# Nanobody designs against a Rhizobium RelE/ParE family toxin

The target is a type II toxin-antitoxin system RelE/ParE family toxin from an unclassified Rhizobium.

Target sequence, possibly a single domain: MGYTLRPQAERDIIEAVKYIADHNPVAARRLRIDLLETMRRLGDMPMLGRHRDGTAEDLRSFPEGSYLIFYRVVKDGVAIIRVLHAARDWSNAMREPRY

Starting nanobody, numbered sequentially along the chain: QVQLQESGGGLEQPGGSLRLSCATSGVISNYLIRGWYRQAPGKQRELVATFIEDGTIIYADFVEGRFTISRDNAKNTVYLQMNGLRPEDTAVYYCHAGVLNPAPISILNYWGQGTQVTVSS

Here is the predicted structure of the unmutated complex.
């Protein structure tokens, strides 16, 4: 059992690590290790994540720290589709004043 | 359509307490994230506390155990109990919800209008 990364998920991980690395390179390396280890666990146990009802695909999600890993179950493991930060998505939309 | 409405802000003394509430209206079947952010004048909006889908709770470091996030799913409401208030907690507090967008997979962010918390110096 194993995992594969879709192109967008690979970009998501790179962006996540880069976001931290300028100010805390130790935490950035830890994040990368933790994300990859969790993806390996999902590849071994594909039913660990929460099934997301109402999607066109058999989409599942699993939290790792402040991140959500989105994946599908495939024949020999999982395909990682996205890795999204739960708390930072707001930063781009909220940089401008709104009063 | 999702609408969030905060309440419970106000003026307090240092060491005092406030309880914020955020009621959600609309049909939401795929919450990923529900929590609180704050924004002080001249600063960027920052996380205070949030629930992630499995009930995992994340607190910002500055909370230092003083605030507690909770929820009542039957009322579709999230709370922030704020104890040990300090002048630096003065900010507008925003309720936040992140909802799954299934195509393309992303998080749709919804924000309340904010409630002012002022702690006298």

All structures and effects on binding here are a prediction model's best guesses, not measurements.

## 1. Glu53Arg and Ile58Ala

In the binder's CDR2, Glu53 forms a salt bridge with target Arg52, hydrogen-bonds to target Arg50 and Ser61, and rests against target Leu68. Ile58 touches target Ser66. The predicted outcome is a large loss of affinity against the starting design, which remains the current lead. The variant cannot be placed reliably. Arginine probably meets repulsion from the target's arginines, though the shorter side chain at 58 may contribute.

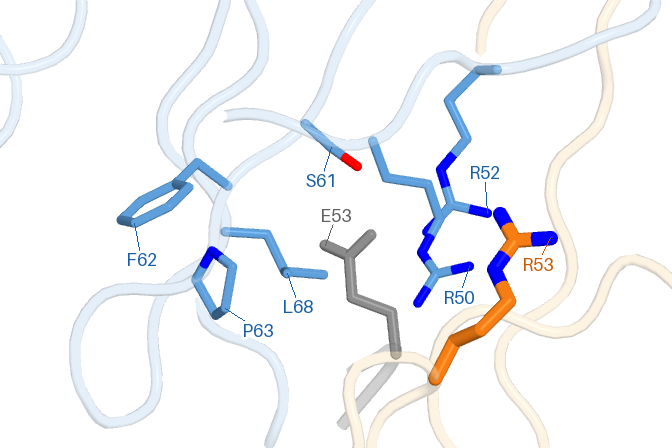
Glu53Arg laid onto the starting pose, with the old side chain in gray, the new one in orange, and target residues including Arg50, Arg52 and Ser61 in blue. Each close-up shows one of several predicted models, with close polar atoms joined by dashes; the text goes by what most predictions agree on, which may be fewer bonds.

## 2. Leu100Asn

Leu100, in CDR3, lies against target Arg52 and Phe70. Modelled binding is much weaker than the current lead's, and no dependable pose emerges. Asparagine is close to leucine in size but polar, so this surface likely needs nonpolar cover.

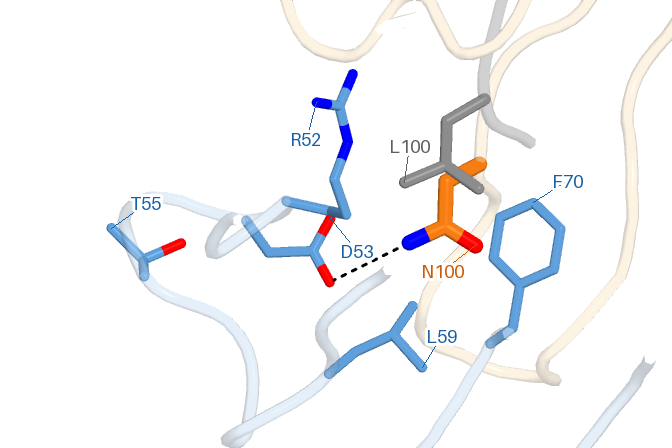
Leu100Asn beside target Arg52, Leu59 and Phe70.

## 3. Tyr31Ile and Glu53Asn

Tyr31, in CDR1, only grazes target Arg52, with which Glu53 makes its salt bridge. The interface is predicted to become stronger, making this the current lead.

Ile31 remains peripheral. Asn53 gives up the salt bridge but hydrogen-bonds to target Arg52 and to both the side chain and backbone of target Ser61, while fitting against target Pro63 and Leu68. Binder Leu32 also reaches target Arg52. An amide can both donate and accept hydrogen bonds, which plausibly suits this site, although neither mutation is tested alone.

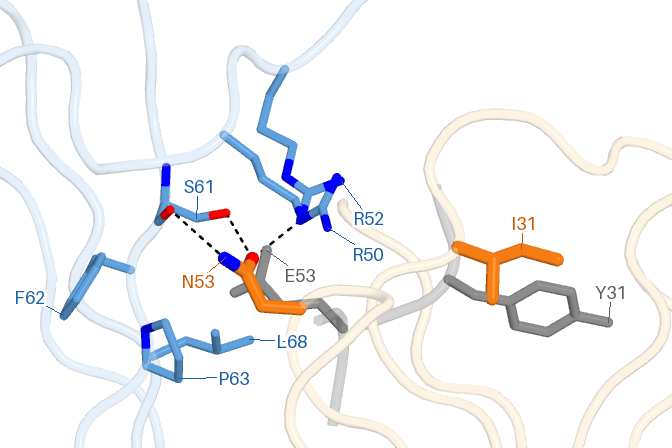
Glu53Asn and Tyr31Ile near target Arg52, Ser61, Pro63 and Leu68.

## 4. Asn109Thr

In the current lead, CDR3's Asn109 has no lasting contact with the target. The variant's computed binding is judged about equivalent, and the mutation is not kept. Thr109 just brushes target Ala93, so the swap apparently adds little.

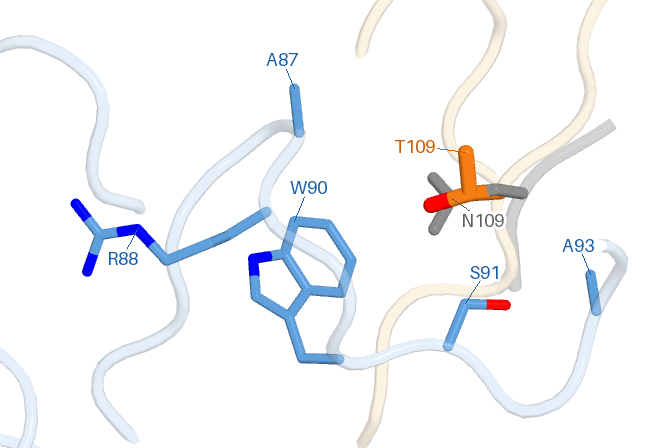
Asn109Thr near target Trp90, Ser91 and Ala93.

## 5. Leu100Phe and Asn109Arg

Leu100 covers target Arg52 and Phe70, while Asn109 is unengaged. With these mutations, predicted affinity falls, and the current lead stands.

Phe100 additionally reaches target Leu59, and Arg109 touches target Trp90 and hydrogen-bonds to the backbone of target Ala86. These gains do not explain the decline. The ring may fit awkwardly, or the positive charge may be unwelcome on an arginine-rich target.

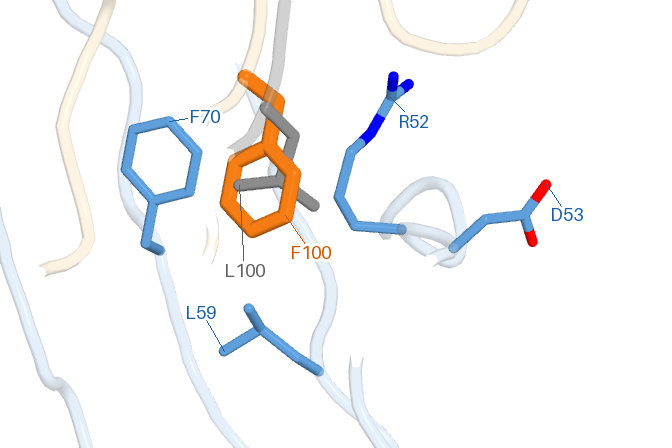
Leu100Phe among target Arg52, Leu59 and Phe70.

## 6. Gly55Met

Gly55, in CDR2, has no side chain and makes no sustained contact. In the model, the variant looks like a better binder and becomes the current lead.

Met55 lies against target Phe62 and Pro63, while binder Asn30 and Ile52 pick up target Arg52 and Ser66, respectively. The flexible, nonpolar side chain likely helps by covering a hydrophobic patch that glycine leaves unused.

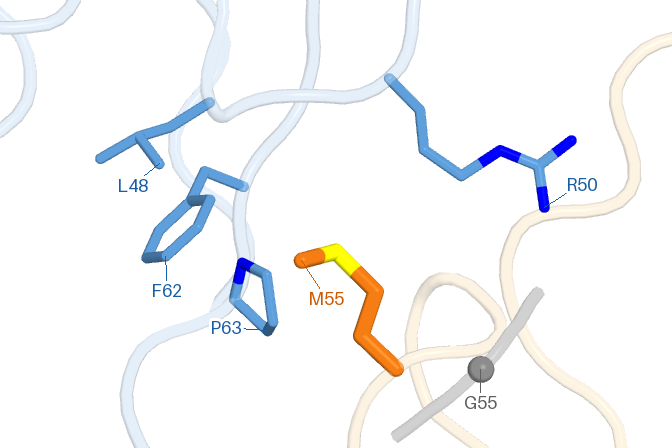
Gly55Met beside target Phe62 and Pro63.

## 7. Asn30Thr, Ile33Thr and Asp54Met

In CDR1, Asn30 touches target Arg52 and hydrogen-bonds to the backbone of target Asp53, and Ile33 contacts target Leu68 and Ala86. CDR2's Asp54 forms a salt bridge with target Arg50. A loss of affinity is predicted, so nothing carries forward.

Thr30 disengages, Thr33 only skims target Ala86, and Met54 touches target Arg50 without pairing with its charge. Any of these losses could be responsible.

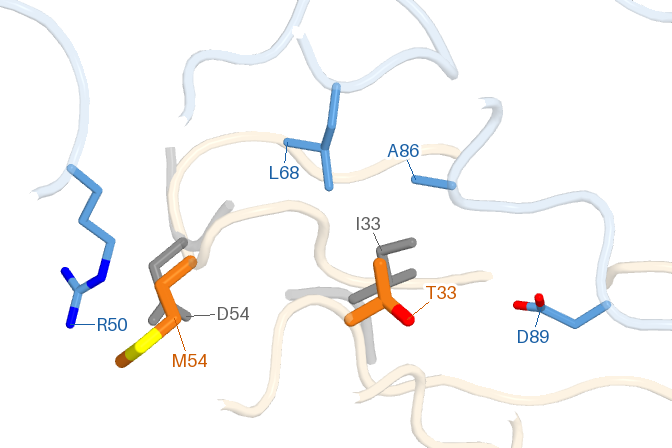
Ile33Thr and Asp54Met with target Arg50, Leu68 and Ala86.

## 8. Leu32Ile and Ile58Val

Leu32 sits against target Arg52, Leu68 and Phe70, and Ile58 against target Ser66. Computed binding is weakened relative to the current lead, which stays.

Ile32 keeps the same partners, but Val58 scarcely reaches target Gly65 and Ser66. Binder Met55 gains target Arg50, while binder Asn30 loses its packing and hydrogen bond. A small rearrangement of CDR1 or the shorter reach at 58 could account for the result.

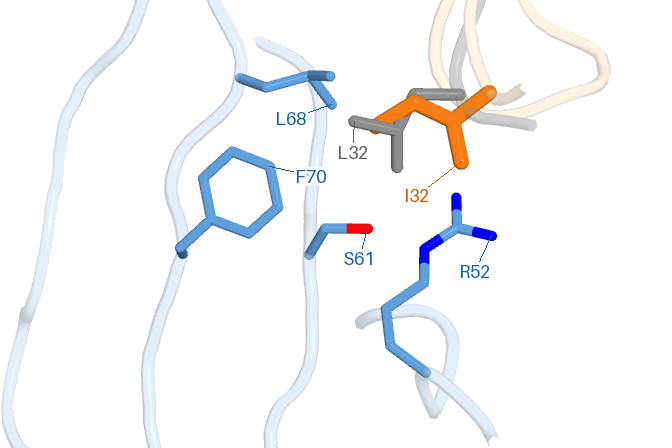
Leu32Ile against target Arg52, Leu68 and Phe70.

## 9. Asn53Tyr and Ile105Val

Asn53 hydrogen-bonds to target Arg52 and Ser61. Ile105, in CDR3, nestles among target Leu59, Phe70, Ile81 and Arg82, with its backbone bonded to the last. The modelled interface becomes far weaker, and both mutations are dropped.

Val105 retains those partners. Tyr53 still bonds to target Ser61, but no longer to its backbone or to target Arg52. The pose shifts, separating binder Asp54 from target Arg50 and binder Met55 from target Phe62. The bulky ring probably disrupts CDR2's fit.

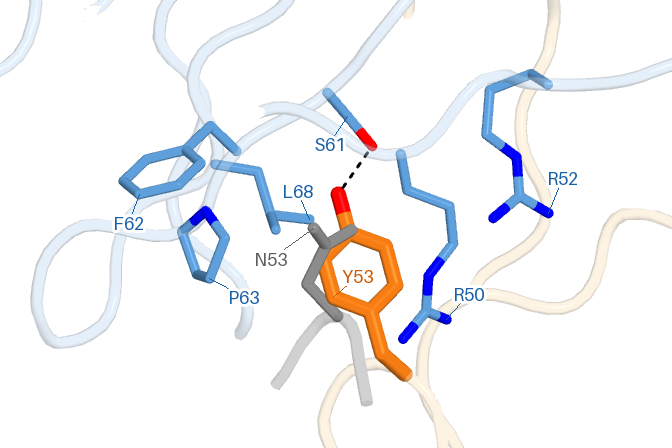
Asn53Tyr among target Arg50, Arg52, Ser61 and Pro63.

## 10. Ile58Leu and Asn109Asp

Ile58 contacts target Ser66, and Asn109 now lightly touches target Asp89 and Trp90. The variant's predicted binding is judged better, and it takes over as the current lead.

Leu58 keeps the same contact. Asp109 forms salt bridges with target Arg88 and Arg95, and the binder's framework Tyr37 gains a hydrogen bond to the backbone of target Arg88. Charge pairing is the likeliest explanation, though the mutations are not separated.

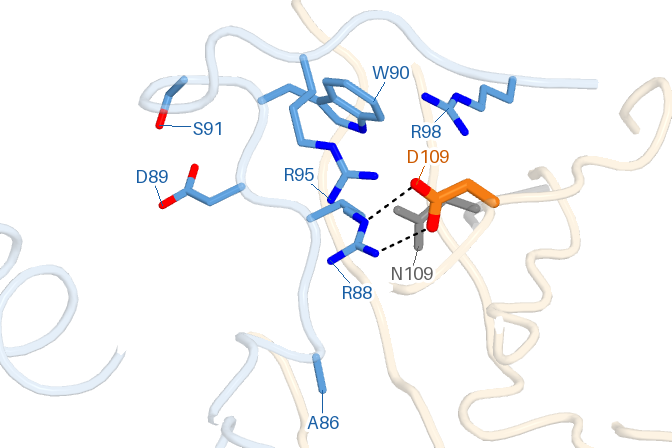
Asn109Asp near target Arg88, Trp90 and Arg95.

## 11. Leu32Met, Asn53Val and Ile107Tyr

Leu32 contacts target Arg52, Leu68 and Phe70, Asn53 bonds to target Arg52 and Ser61, and CDR3's Ile107 touches target Leu84 and Arg88. With these mutations, expected affinity falls sharply, leaving the current lead in place.

The model finds no convincing pose. Valine cannot make asparagine's side-chain hydrogen bonds, but the reshaped side chains at 32 and 107 could matter too.

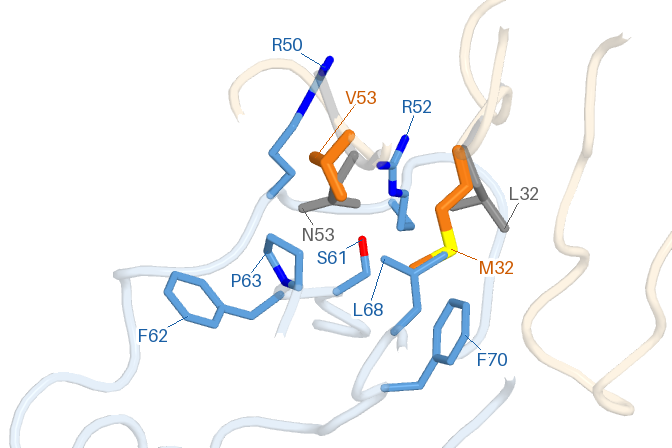
Asn53Val and Leu32Met laid onto the current lead's pose, near target Arg52, Ser61, Leu68 and Phe70.

## 12. Asn53Tyr and Met55Ile

Asn53 links target Arg52 and Ser61, while Met55 covers target Phe62 and Pro63. The variant looks like a much worse binder in the prediction and is set aside.

Tyr53 spreads across target Arg50, Ser61, Phe62, Pro63 and Leu68 but loses the bond to target Arg52. Ile55 only grazes target Arg50, and binder Asp54 loses its salt bridge. That bridge also breaks in design 9, suggesting that tyrosine makes its contacts at its neighbors' expense.

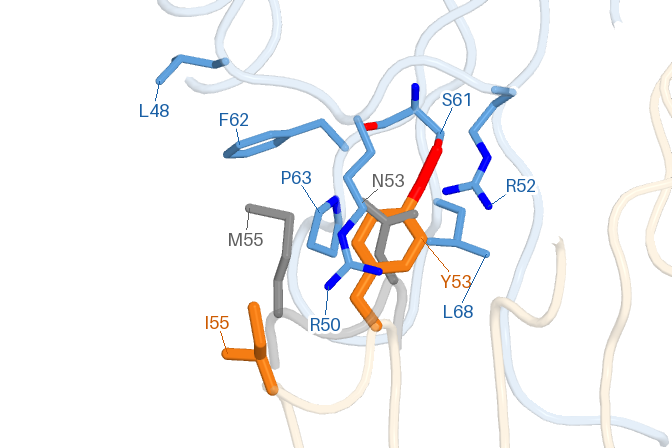
Asn53Tyr and Met55Ile near target Arg50, Phe62 and Pro63.

## 13. Ile31Leu and Asn53Ser

Ile31 brushes target Arg52, and Asn53 bonds to target Arg52 and Ser61 while touching target Pro63 and Leu68. The predicted outcome is lower affinity, so the current lead is unchanged.

Leu31 is just as peripheral. Ser53 retains only the bond to target Arg52, and binder Asp54 sits less closely against target Arg50. Serine is polar but probably too short to span the site.

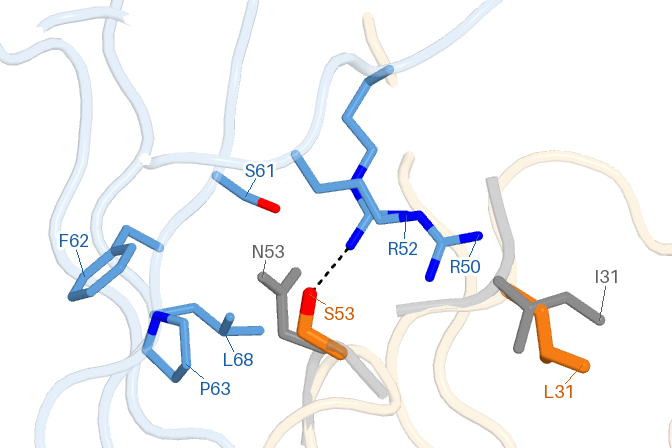
Asn53Ser and Ile31Leu near target Arg52, Ser61 and Leu68.

## 14. Asn53Thr, Ile105Thr and Leu108Trp

Asn53 bonds to target Arg52 and Ser61, Ile105 fills the patch around target Leu59, Phe70 and Ile81, and CDR3's Leu108 has no stable partner. Modelled binding is greatly weakened, and none of the mutations is kept.

The pose moves. Thr53 makes only glancing contacts, Thr105 keeps target Phe70 and Arg82 but loses target Leu59 and Ile81, and Trp108 finds no partner. Lost hydrogen bonds and reduced hydrophobic burial likely combine.

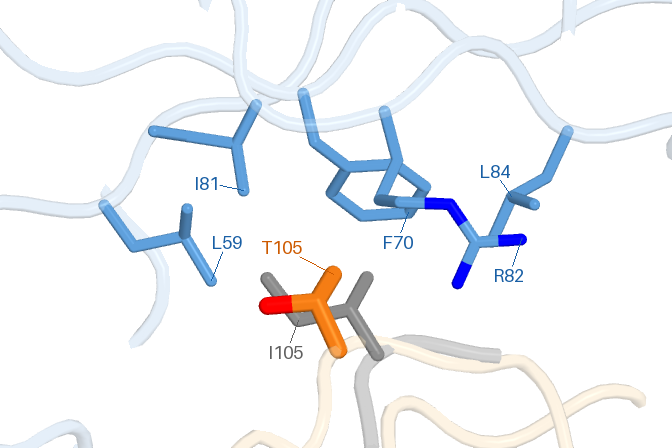
Ile105Thr among target Leu59, Phe70, Ile81 and Arg82.

## 15. Asn53Val, Ile105Gln and Asp109Gln

Asn53 bonds to target Arg52 and Ser61, Ile105 occupies the patch around target Phe70, and Asp109 pairs with target Arg88 and Arg95. The interface is expected to become far weaker, so the current lead remains.

No reliable pose is found. The mutations remove hydrogen-bonding groups, put an amide on a nonpolar surface and neutralize a paired charge, and any of these could contribute.

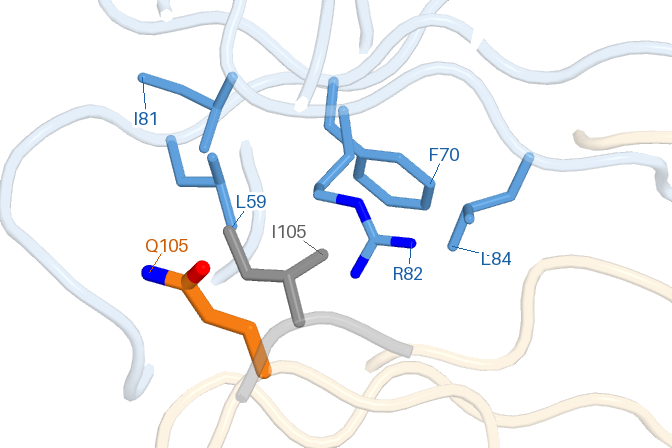
Ile105Gln laid onto the current lead's pose, among target Leu59, Phe70 and Ile81.

## 16. Leu32Val, Pro104Thr and Asp109Ser

Leu32 touches target Arg52, Leu68 and Phe70, CDR3's Pro104 has no persistent contact, and Asp109 pairs with target Arg88 and Arg95. Computed binding is judged better, and this becomes the current lead.

The pose shifts. Val32 keeps the same partners and Thr104 stays unengaged. Ser109 gives up the salt bridges, instead resting on target Trp90 and forming backbone-to-backbone hydrogen bonds with target Ser91 and Ala93. Binder Pro102 gains target Asp53 and Gly54, and binder Ile107 gains target Trp90, while binder Tyr37 loses its bond to target Arg88. CDR3 seems to settle more closely on the target, but no single mutation can be credited.

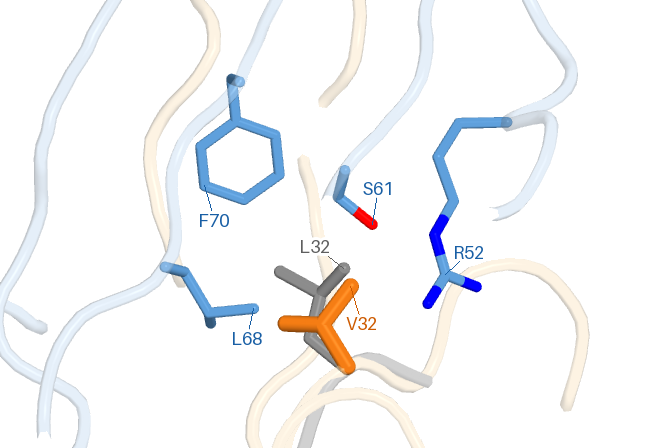
Leu32Val against target Arg52, Leu68 and Phe70.

## 17. Asn53Lys and Ser109Tyr

Asn53 bonds to target Arg52 and Ser61, and Ser109 lies along target Trp90, Ser91 and Ala93. With these mutations, predicted affinity drops steeply, and the current lead stands.

The complex cannot be modelled with confidence. Lysine, like arginine in design 1, probably faces repulsion from target Arg50 and Arg52, and tyrosine may crowd the backbone pairing at 109.

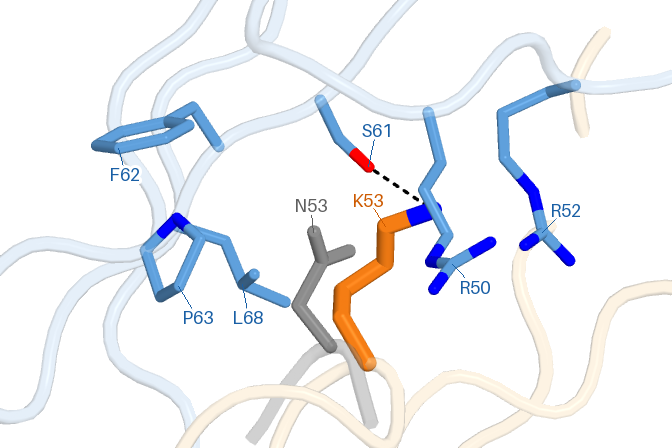
Asn53Lys near target Arg50, Arg52 and Ser61.

## 18. Val32Leu and Leu58Ala

Val32 contacts target Arg52, Leu68 and Phe70, while Leu58 now only skims target Ser66. The modelled variant looks like a far worse binder and is not carried forward.

Leu32 has the same partners, and Ala58 has none. Elsewhere, binder Ile52 loses target Ser66, binder Pro102 loses target Asp53, and binder Ile107 loses its backbone bond to target Ser91. The local changes hardly explain so large a drop. Leucine at 32 serves in earlier leads but may suit the shifted pose less well, or a larger residue at 58 may support CDR2.

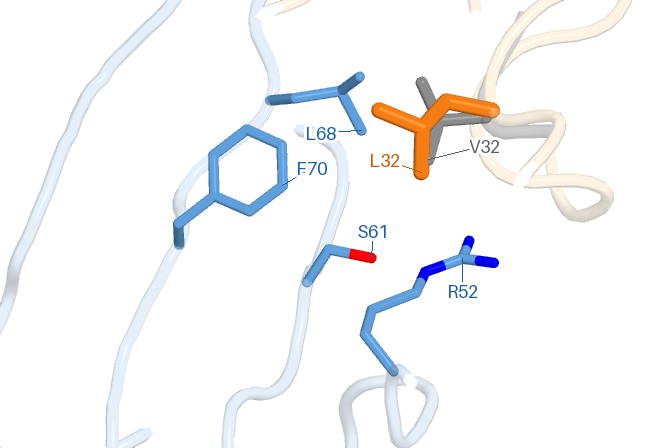
Val32Leu beside target Arg52, Leu68 and Phe70.

## 19. Leu58Asn and Ile107Ser

Leu58 grazes target Ser66. Ile107 rests on target Leu84 and Trp90, with its backbone bonded to that of target Ser91. A large loss of affinity is predicted, and the current lead is retained.

Asn58 hydrogen-bonds to target Ser66, and Ser107 to the backbone of target Asp89. However, Ser107 leaves target Leu84, binder Leu100 loses target Arg52, and binder Ile105 loses target Phe70. Target Trp90 gains binder Val32 and Ile33 but loses binder Ser109. The new polar bonds apparently cannot make up for the loosened packing of CDR3.

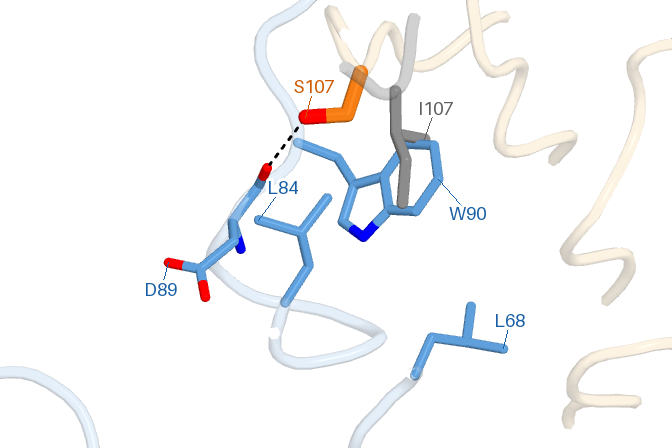
Ile107Ser near target Leu84, Asp89 and Trp90.

## What the predictions favor

The best overall is design 16, predicted to bind far better than the start and with a confidently modelled interface. It carries Tyr31Ile, Leu32Val, Glu53Asn, Gly55Met, Ile58Leu, Pro104Thr and Asn109Ser.

Final sequence: QVQLQESGGGLEQPGGSLRLSCATSGVISNIVIRGWYRQAPGKQRELVATFINDMTILYADFVEGRFTISRDNAKNTVYLQMNGLRPEDTAVYYCHAGVLNPATISILSYWGQGTQVTVSS

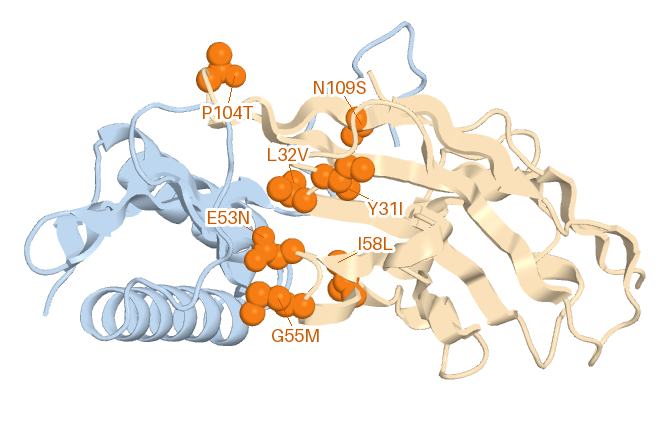
The final complex, with the target in pale blue, the binder in pale orange and the side chains that differ from the start as orange spheres.

The predictions favor aliphatic side chains over the target's hydrophobic strands. Binder Val32, Ile33, Ile52, Leu100, Ile105 and Ile107 together cover target Leu59, Leu68, Phe70, Ile81 and Leu84. The binder's framework Tyr37 and Trp111 flank target Trp90.

In CDR2, they favor a compact amide at 53 to link target Arg52 and Ser61, an acid at 54 for target Arg50, and methionine at 55 for target Phe62 and Pro63. Position 58 does best with leucine or isoleucine. At 109, the better designs have either aspartate facing the target's arginines or serine with its backbone paired to the target's loop.

The changes to avoid are positive, aromatic, beta-branched or very short residues at 53, and polar replacements at 33, 100, 105 or 107. Of these, only Leu100Asn is tested alone, so the rest are inferences from combined mutations. Extra contacts are no guarantee of better predicted binding, especially when they displace those of neighboring residues.